The target is the quinol monooxygenase YgiN from Saccharothrix.

Target sequence: MSILVRVEVTVPEAQLDEFRELAEKLTTAIEDEPGTIRYRWFTGKDPSMFVLIEEFVDEDAALDHNRNCGALLEKIATVSTVTRNDVYGTLSDDIKRELESKQGKFTFAPLFD

Starting antibody Fv, numbered sequentially along each of its VH and VL chains: VH: EVQLQESGPSLVKPSQTLSLTCSVTGDSVTKFSWSWIRKFPGNKLEYMGYIDLLGSGKYHPSLKSRISITRDTSKNQYYLQLNSVTTEDTATYYCARLFNDYWGQGTSVTVSS VL: DIVLTQSPATLSVTPGDSVSLSCRASQSVSRRLHWYQQKSHESPRLLIKYAKKLESGIPSRFSGSGSGTDFTLSINSVETEDFGMYFCQQAYTPLETFGGGTKLEIK

The two are predicted to dock like this:
Amino acid sequence: MSILVRVEVTVPEAQLDEFRELAEKLTTAIEDEPGTIRYRWFTGKDPSMFVLIEEFVDEDAALDHNRNCGALLEKIATVSTVTRNDVYGTLSDDIKRELESKQGKFTFAPLFD
Amino acid sequence: EVQLQESGPSLVKPSQTLSLTCSVTGDSVTKFSWSWIRKFPGNKLEYMGYIDLLGSGKYHPSLKSRISITRDTSKNQYYLQLNSVTTEDTATYYCARLFNDYWGQGTSVTVSS
Amino acid sequence: DIVLTQSPATLSVTPGDSVSLSCRASQSVSRRLHWYQQKSHESPRLLIKYAKKLESGIPSRFSGSGSGTDFTLSINSVETEDFGMYFCQQAYTPLETFGGGTKLEIK
Repeated sequence: MSILVRVEVTVPEAQLDEFRELAEKLTTAIEDEPGTIRYRWFTGKDPSMFVLIEEFVDEDAALDHNRNCGALLEKIATVSTVTRNDVYGTLSDDIKRELESKQGKFTFAPLFD
Repeated sequence: EVQLQESGPSLVKPSQTLSLTCSVTGDSVTKFSWSWIRKFPGNKLEYMGYIDLLGSGKYHPSLKSRISITRDTSKNQYYLQLNSVTTEDTATYYCARLFNDYWGQGTSVTVSS
Repeated sequence: DIVLTQSPATLSVTPGDSVSLSCRASQSVSRRLHWYQQKSHESPRLLIKYAKKLESGIPSRFSGSGSGTDFTLSINSVETEDFGMYFCQQAYTPLETFGGGTKLEIK
């Protein structure tokens, strides 16, 4: 079963240009990741808020993304604040515990088989 | 199809600098992290370090004072430089993609006077 | 540093035997452990990712198990092409480390 991720961030006005550049680099970097199905950024009414929607073929594909893009993910975190991170799908117990130990991260298991 | 190919000298004298090139085809050096790994006589593998998506090198602590990993994005190549070599640096050197799913064929380097 | 200890160092078997190779980590690596085969004069080949996920093109006689600190690579009915070196590798920390290897050789 695929893993869906919704990441909500806020970005100070002074850092919007750098944030946009890093978000574009992330979107480009995942083009060749074997298990990354979807990676799209959205904006809404609040110009300081952005949403990333990710989809991975499975938990291992999500781990590969974090490893491949680790440096970019660290850098974008210096110019934005994650306000919510929701992860949907079947996760191993240790990955679930790891995610839930972090503030603002929530996991959701499938309701149906 | 991703392919990696090592090139460089097969013989280096003690105290000199070992310089190796990895040529990458079928993928961009800016889309992944890329590693150097070596195999000593006696079949021990050592992960030497990698260059991340931002072009920053990350190195094994035992090598940190004398290793450099860099890239040239226009040539789609990345490089190993190992300073002040000794006979203990005699090994087969491999380049590999971050996921370790693609490896070069390896190049044998002997450090001898 | 996460140290990976592989045992035995050498395993001598007859084709058709079933074998298990051990990798023990000095601290938990969760399931972020990979297994490689390297035959003489070849580059390492990734066999298993994340302790248990068999890579495409690898025969089903190979399997992996374990999590945390204790991991096993199993080969059901060894074939002559399976002889060579086997390495485990942790991918839990940014600087990955390899085990010392197990040599699988013909008895």

All structures and outcomes here are computed, with each effect reflecting the score of a predicted interface, and none has been confirmed by experiment.

What does VL Tyr50Arg, in CDR-L2, do to the starting design? The modelled interaction gets much weaker. The tyrosine lies against target Asp60, Leu63 and Asp64 and hydrogen-bonds to Asp64, whereas the arginine variant cannot be placed reliably. A positive charge might seem suited to this acidic patch, but it apparently cannot replace the fit of the ring.

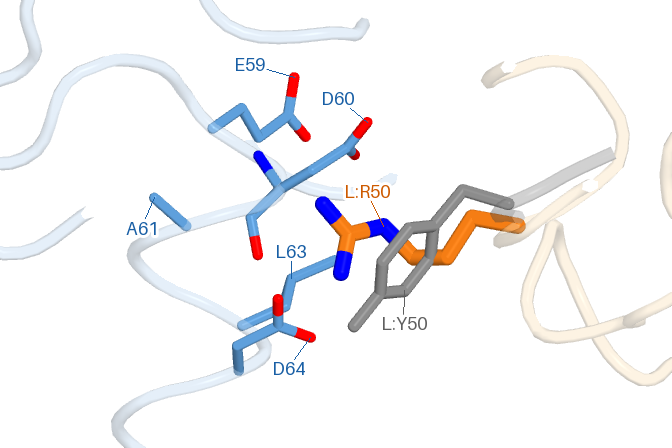
VL Tyr50Arg is overlaid on the earlier pose, with the old side chain gray, the new one orange, and target residues, including Asp60, Leu63 and Asp64, blue. Dashes in these pictures mark polar contacts in a single prediction; some don't hold up in repeat predictions, and the text doesn't count them.

How does a variant with VH Ser33Val, VL Tyr50Asp and VL Glu96Gln fare? It is far inferior by the score, and its pose is uncertain. VH Ser33 only grazes target Asn68, but VL Glu96 in CDR-L3 has a salt bridge to target Arg67 to lose. Aspartate at VL 50 also brings negative charge toward target Asp60 and Asp64, so repulsion may add to the loss of the ring.

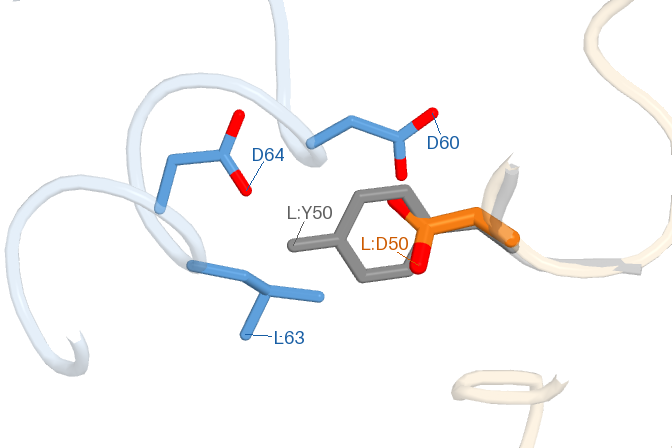
VL Tyr50Asp is overlaid on the earlier pose beside target Asp60, Leu63 and Asp64.

What if CDR-H2 takes VH Asp52Tyr, Leu53Met and Leu54Phe? These edits are expected to hurt badly. In the starting design, VH Asp52 rests on target Ala71, while the two leucines cover target Asn68, Cys69, Ala71 and Leu72. No dependable pose emerges afterward, perhaps because the longer and bulkier side chains crowd this helical surface.

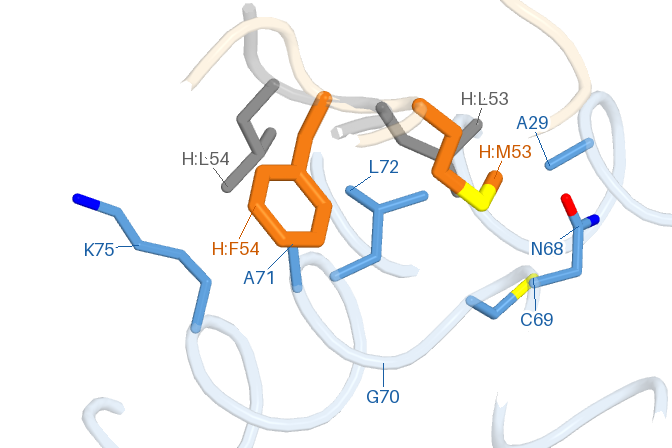
VH Leu54Phe and Leu53Met are superimposed on the earlier pose near target Asn68, Cys69, Ala71 and Leu72.

What follows from VL Arg32Leu, Tyr50Ala and Lys53Thr? The modelled interaction weakens sharply, leaving the binder's position in doubt. Along with the tyrosine ring, the variant gives up two salt bridges, from VL Arg32 in CDR-L1 to target Glu98 and from VL Lys53 in CDR-L2 to target Asp58. Any of these losses could matter.

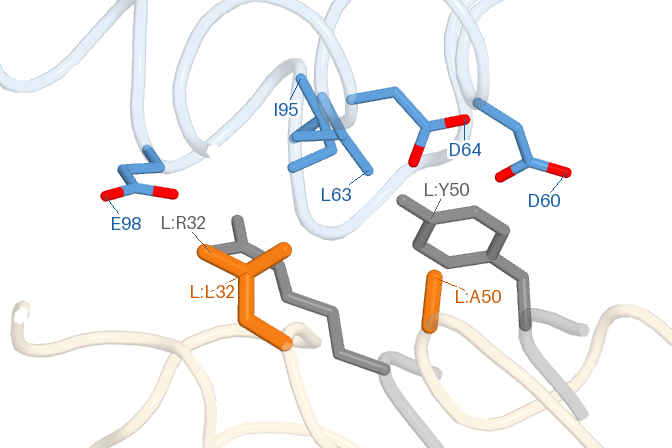
VL Tyr50Ala and Arg32Leu appear with target Asp60, Leu63, Asp64 and Glu98.

What is the effect of VL Pro94Lys in CDR-L3? The modelled interaction gets stronger, making this the best design so far. Proline has no lasting contact, whereas lysine lies against target Glu74 and forms a salt bridge with it, the likely source of the gain. Elsewhere, VH Phe99 and VL His34 pick up contacts with target Arg67, while VL Ser30 loses its hydrogen bond to target Asp94.

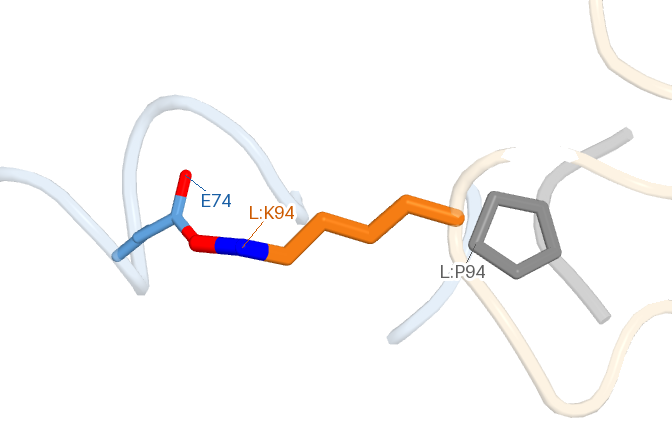
VL Pro94Lys is shown with target Glu74.

With VL Lys94 carried forward, what do VH Asp52Glu, Leu54Lys and Leu98Phe do? They make the design far inferior by the score. Beforehand, VH Leu54 touches target Leu72 and Lys75, and VH Leu98 in CDR-H3 meets target Arg67 and Asn68. The new contacts cannot be read with confidence. A lysine facing target Lys75 could be repelled, though this variant does not separate the edits.

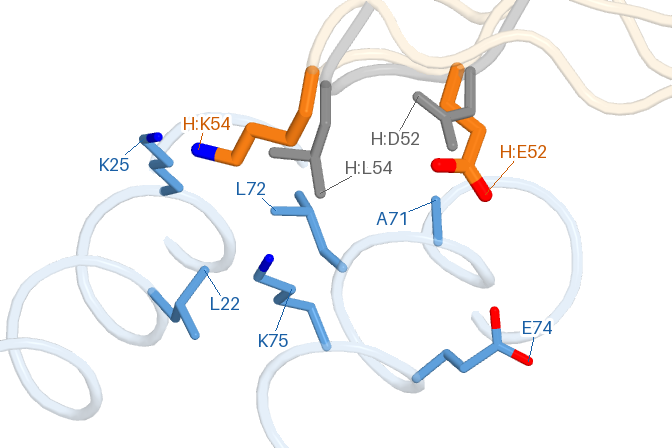
VH Leu54Lys and Asp52Glu are overlaid on the earlier pose near target Ala71, Leu72, Glu74 and Lys75.

How do VH Leu98Gln, VL Arg32Gly and VL Tyr50Phe affect the design? Together they are expected to hurt greatly, and no convincing pose remains. Phenylalanine keeps the ring at VL 50 but lacks the hydroxyl that can bond to target Asp64. Since the salt bridge to target Glu98 and the leucine against target Arg67 also go, the hydroxyl's own worth is unresolved.

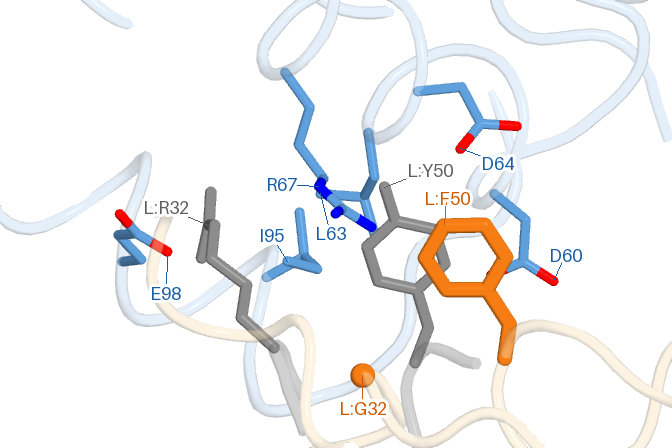
VL Tyr50Phe and Arg32Gly are drawn with target Asp60, Leu63, Asp64 and Glu98.

What happens with VH Leu54Tyr alone? The modelled interaction becomes much weaker. Leucine fits against target Leu72 and Lys75, but with tyrosine the complex has no trustworthy arrangement. This CDR-H2 site seems to suit a compact aliphatic side chain better than a long ring with a polar tip.

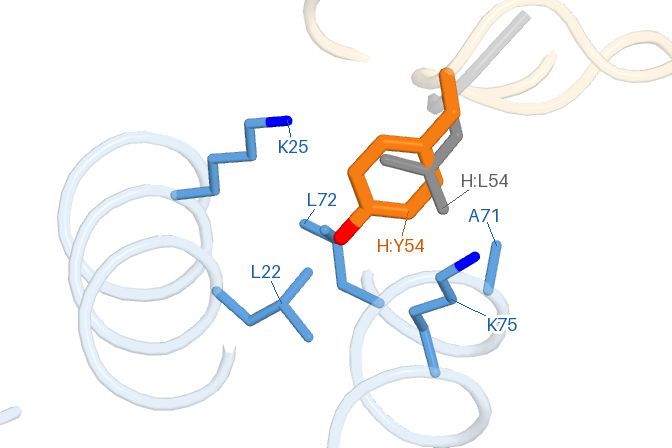
VH Leu54Tyr is superimposed on the earlier pose beside target Ala71, Leu72 and Lys75.

Where do VH Ser33Gln, VL Ser30Leu and VL Glu96Pro leave the design? It is superior by the score, and all three edits are kept. In CDR-L1, VL Leu30 settles against target Asp94, which the serine by now only brushes. In CDR-H1, VH Gln33 begins to reach target Arg67 and Asn68, and VH Lys31 gains a backbone hydrogen bond to that asparagine. VL Pro96 gives up the salt bridge to target Arg67, which also loses its contacts with VH Phe99 and VL His34. The added contacts may outweigh these losses, but no single edit can be credited.

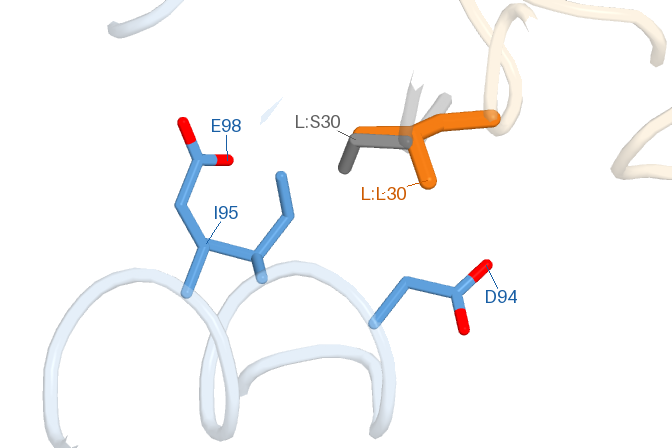
VL Ser30Leu appears with target Asp94, Ile95 and Glu98.

What comes of VH Phe32Asn, VH Arg97Lys and VL Tyr50Asn? By the score, this variant is far inferior to the best design so far, and its placement is unreliable. VH Arg97 only skims target Pro34, so the likelier cost is replacing two rings with small amides: VH Phe32 against target Asp32, and VL Tyr50 against target Asp60, Leu63 and Asp64.

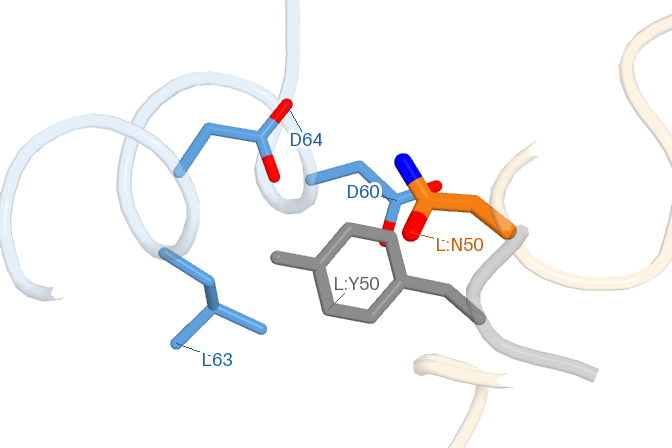
VL Tyr50Asn is shown beside target Asp60, Leu63 and Asp64.

How does the design respond to VH Leu98Phe, VL Val29Ile and VL Ala91Gly? The combination is expected to help and is carried forward. VH Phe98 retains the leucine's contacts with target Arg67 and Asn68 and extends to Asp64. VL 29 stays off the target, and VL 91 keeps its backbone hydrogen bond to target Arg67. The broader ring is a plausible, unisolated cause, and its presence here suggests that the earlier variant containing it suffered from its CDR-H2 edits or a different background.

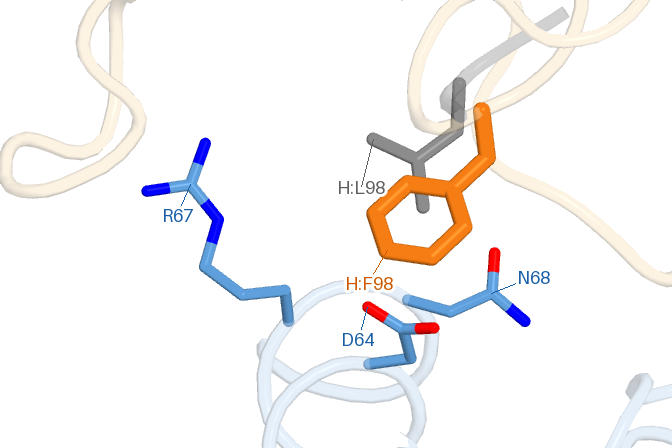
VH Leu98Phe is drawn with target Asp64, Arg67 and Asn68.

What about VH Phe99Glu with VL Lys49Val and Lys94Gln? The modelled interaction gets far weaker, with no clear pose. The edits remove salt bridges from framework VL Lys49 to target Asp64 and from VL Lys94 to target Glu74. They also put an acid where VH Phe99 meets target Asp64 and Arg67, so a poorer charge match is a reasonable explanation.

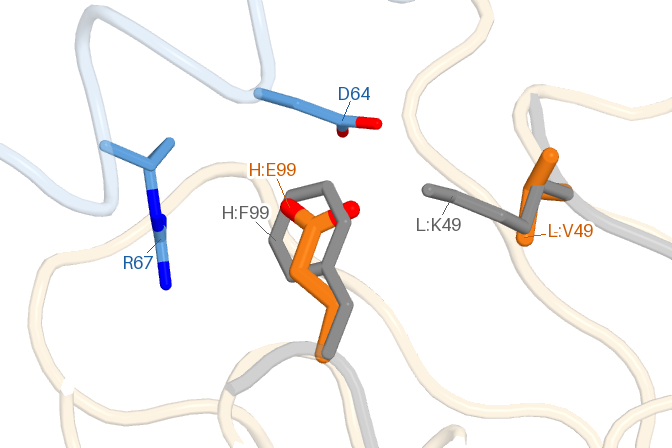
VH Phe99Glu and VL Lys49Val are overlaid on the earlier pose near target Asp64 and Arg67.

What results from VH Lys31Ser, VL Leu30Ile and VL Lys53Arg? The variant is greatly inferior by the score and cannot be positioned with confidence. VH Lys31 forms salt bridges with target Glu31 and Asp32 and lies along Thr28 and Ala29, and serine has neither the charge nor the reach for this. The VL edits look milder, though they could disturb contacts with target Asp94 and Asp58.

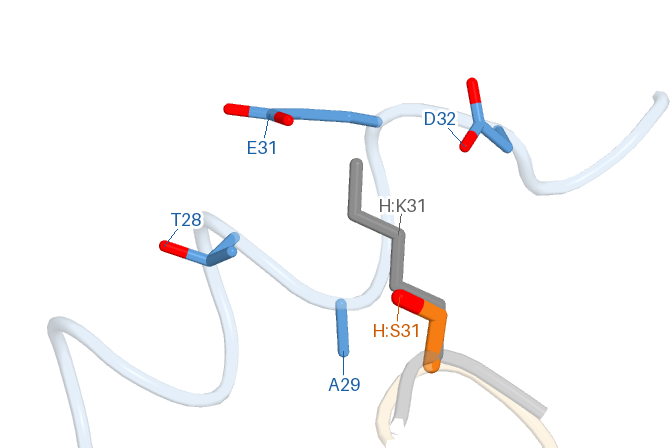
VH Lys31Ser is superimposed on the earlier pose with target Thr28, Ala29, Glu31 and Asp32.

How do VH Leu54Tyr, VH Phe99His and VL Tyr92Arg perform together? They are expected to hurt severely, and the resulting contacts are uncertain. VH Leu54Tyr, facing target Ala71, Leu72 and Lys75, is already costly alone and may suffice here. Histidine also offers target Asp64 and Arg67 a smaller, more polar ring, while VL Tyr92 has no regular contact to lose.

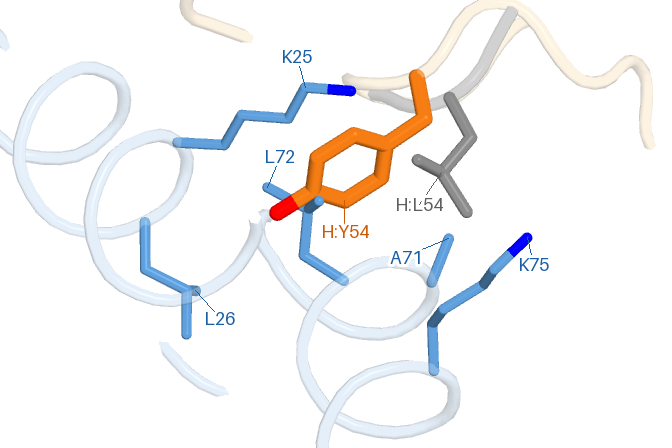
VH Leu54Tyr is overlaid on the earlier pose near target Ala71, Leu72 and Lys75.

What do VH Leu54Thr, VL Tyr50Asp and VL Thr93Gly bring? The result is a much weaker modelled interaction without a settled pose. Threonine probably covers target Leu72 less well than leucine does, and aspartate again replaces a ring beside target Asp60 and Asp64. VL Thr93 has only a glancing contact with target Arg67, although glycine could loosen its loop.

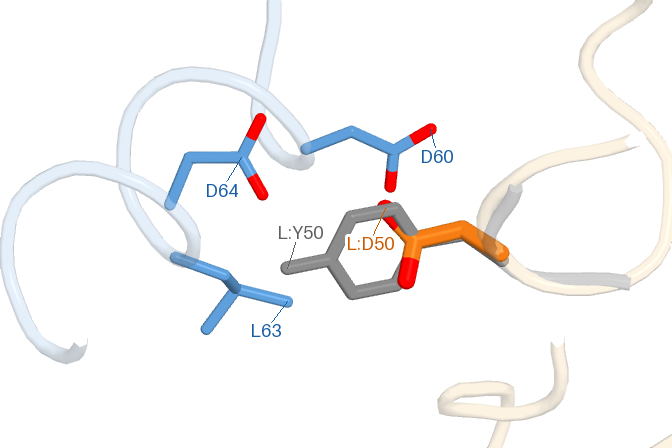
VL Tyr50Asp is superimposed on the earlier pose with target Asp60, Leu63 and Asp64.

What is the outcome of VH Trp34Arg, VL Lys52Ser and VL Leu95Ile? Superior by the score, this variant becomes the best design so far. Neither VH 34 in CDR-H1 nor VL 52 in CDR-L2 holds a contact before or after, and VL Ile95 in CDR-L3 just reaches target Arg67. A close approach of like charges, VH Asp27 and target Asp32, disappears and may contribute, but the edited residues' own contacts do not explain the gain.

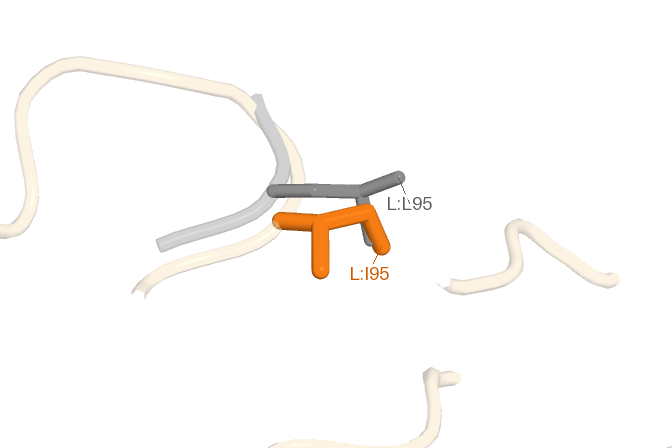
VL Leu95Ile is shown with no target residue near enough to draw.

What happens on introducing VH Leu53Pro, Phe98Ile and Phe99Pro? The modelled interaction weakens greatly, and no reliable pose is found. VH Leu53 rests on target Asn68, Cys69 and Leu72, while the two CDR-H3 rings together cover target Glu33, Pro34, Asp64, Arg67 and Asn68. Smaller side chains probably forfeit packing, and the prolines may reshape both loops.

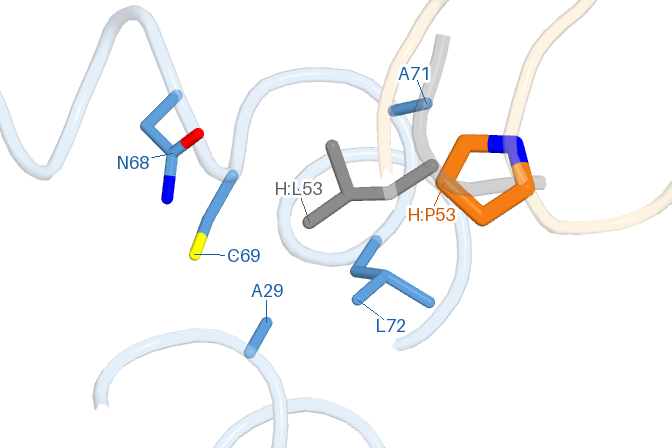
VH Leu53Pro appears with target Asn68, Cys69 and Leu72.

How does a variant carrying VH Leu54Lys, VH Phe99Leu and VL Ile95Lys compare? It is far inferior by the score, with a doubtful pose. The new lysines would sit near target Lys75 and Arg67, respectively, where repulsion is plausible. VH 99 also loses the ring that meets target Glu33, Pro34 and Asp64.

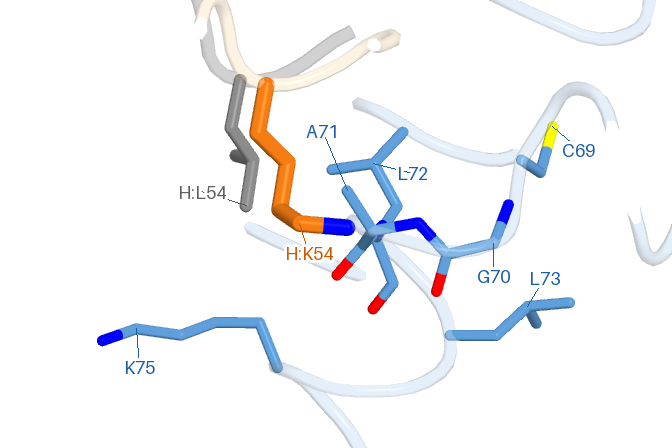
VH Leu54Lys is overlaid on the earlier pose beside target Ala71, Leu72 and Lys75.

The best design overall carries VH Ser33Gln, Trp34Arg and Leu98Phe, together with VL Val29Ile, Ser30Leu, Lys52Ser, Ala91Gly, Pro94Lys, Leu95Ile and Glu96Pro. It is far superior to the start by the score, and its interface is predicted with confidence.

Final sequence: VH: EVQLQESGPSLVKPSQTLSLTCSVTGDSVTKFQRSWIRKFPGNKLEYMGYIDLLGSGKYHPSLKSRISITRDTSKNQYYLQLNSVTTEDTATYYCARFFNDYWGQGTSVTVSS VL: DIVLTQSPATLSVTPGDSVSLSCRASQSILRRLHWYQQKSHESPRLLIKYASKLESGIPSRFSGSGSGTDFTLSINSVETEDFGMYFCQQGYTKIPTFGGGTKLEIK

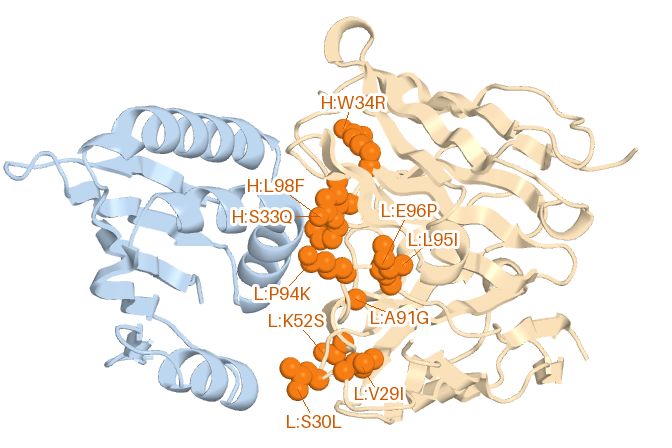
The whole final complex shows the target in pale blue and the binder in pale orange, with side chains that differ from the start as orange spheres.

Against this target, the predictions favor positive side chains placed at particular acids: VH Lys31 at target Glu31 and Asp32, VL Arg31 at Glu59 and Asp60, VL Lys49 at Asp64, VL Lys53 at Asp58, and VL Lys94 at Glu74. Only the last is tested alone. Around target Asp64 they favor aromatic rings, namely VL Tyr50, VH Phe98 and VH Phe99, with VH Phe32 against target Asp32. Leucines suit VH 53 and 54 beside target Leu72, and VL 30 beside target Asp94. Target Arg67 and Asn68 are held by hydrogen bonds involving backbone atoms, through VH 31 and 33 and VL 91, 93 and 94.

The predictions most clearly disfavor arginine at VL 50 and tyrosine at VH 54, and every other replacement at those sites also loses, though always alongside further edits. They likewise argue against combinations that strip away the binder's positive salt-bridge partners, shrink its CDR-H3 rings, or put lysine beside target Arg67 or Lys75.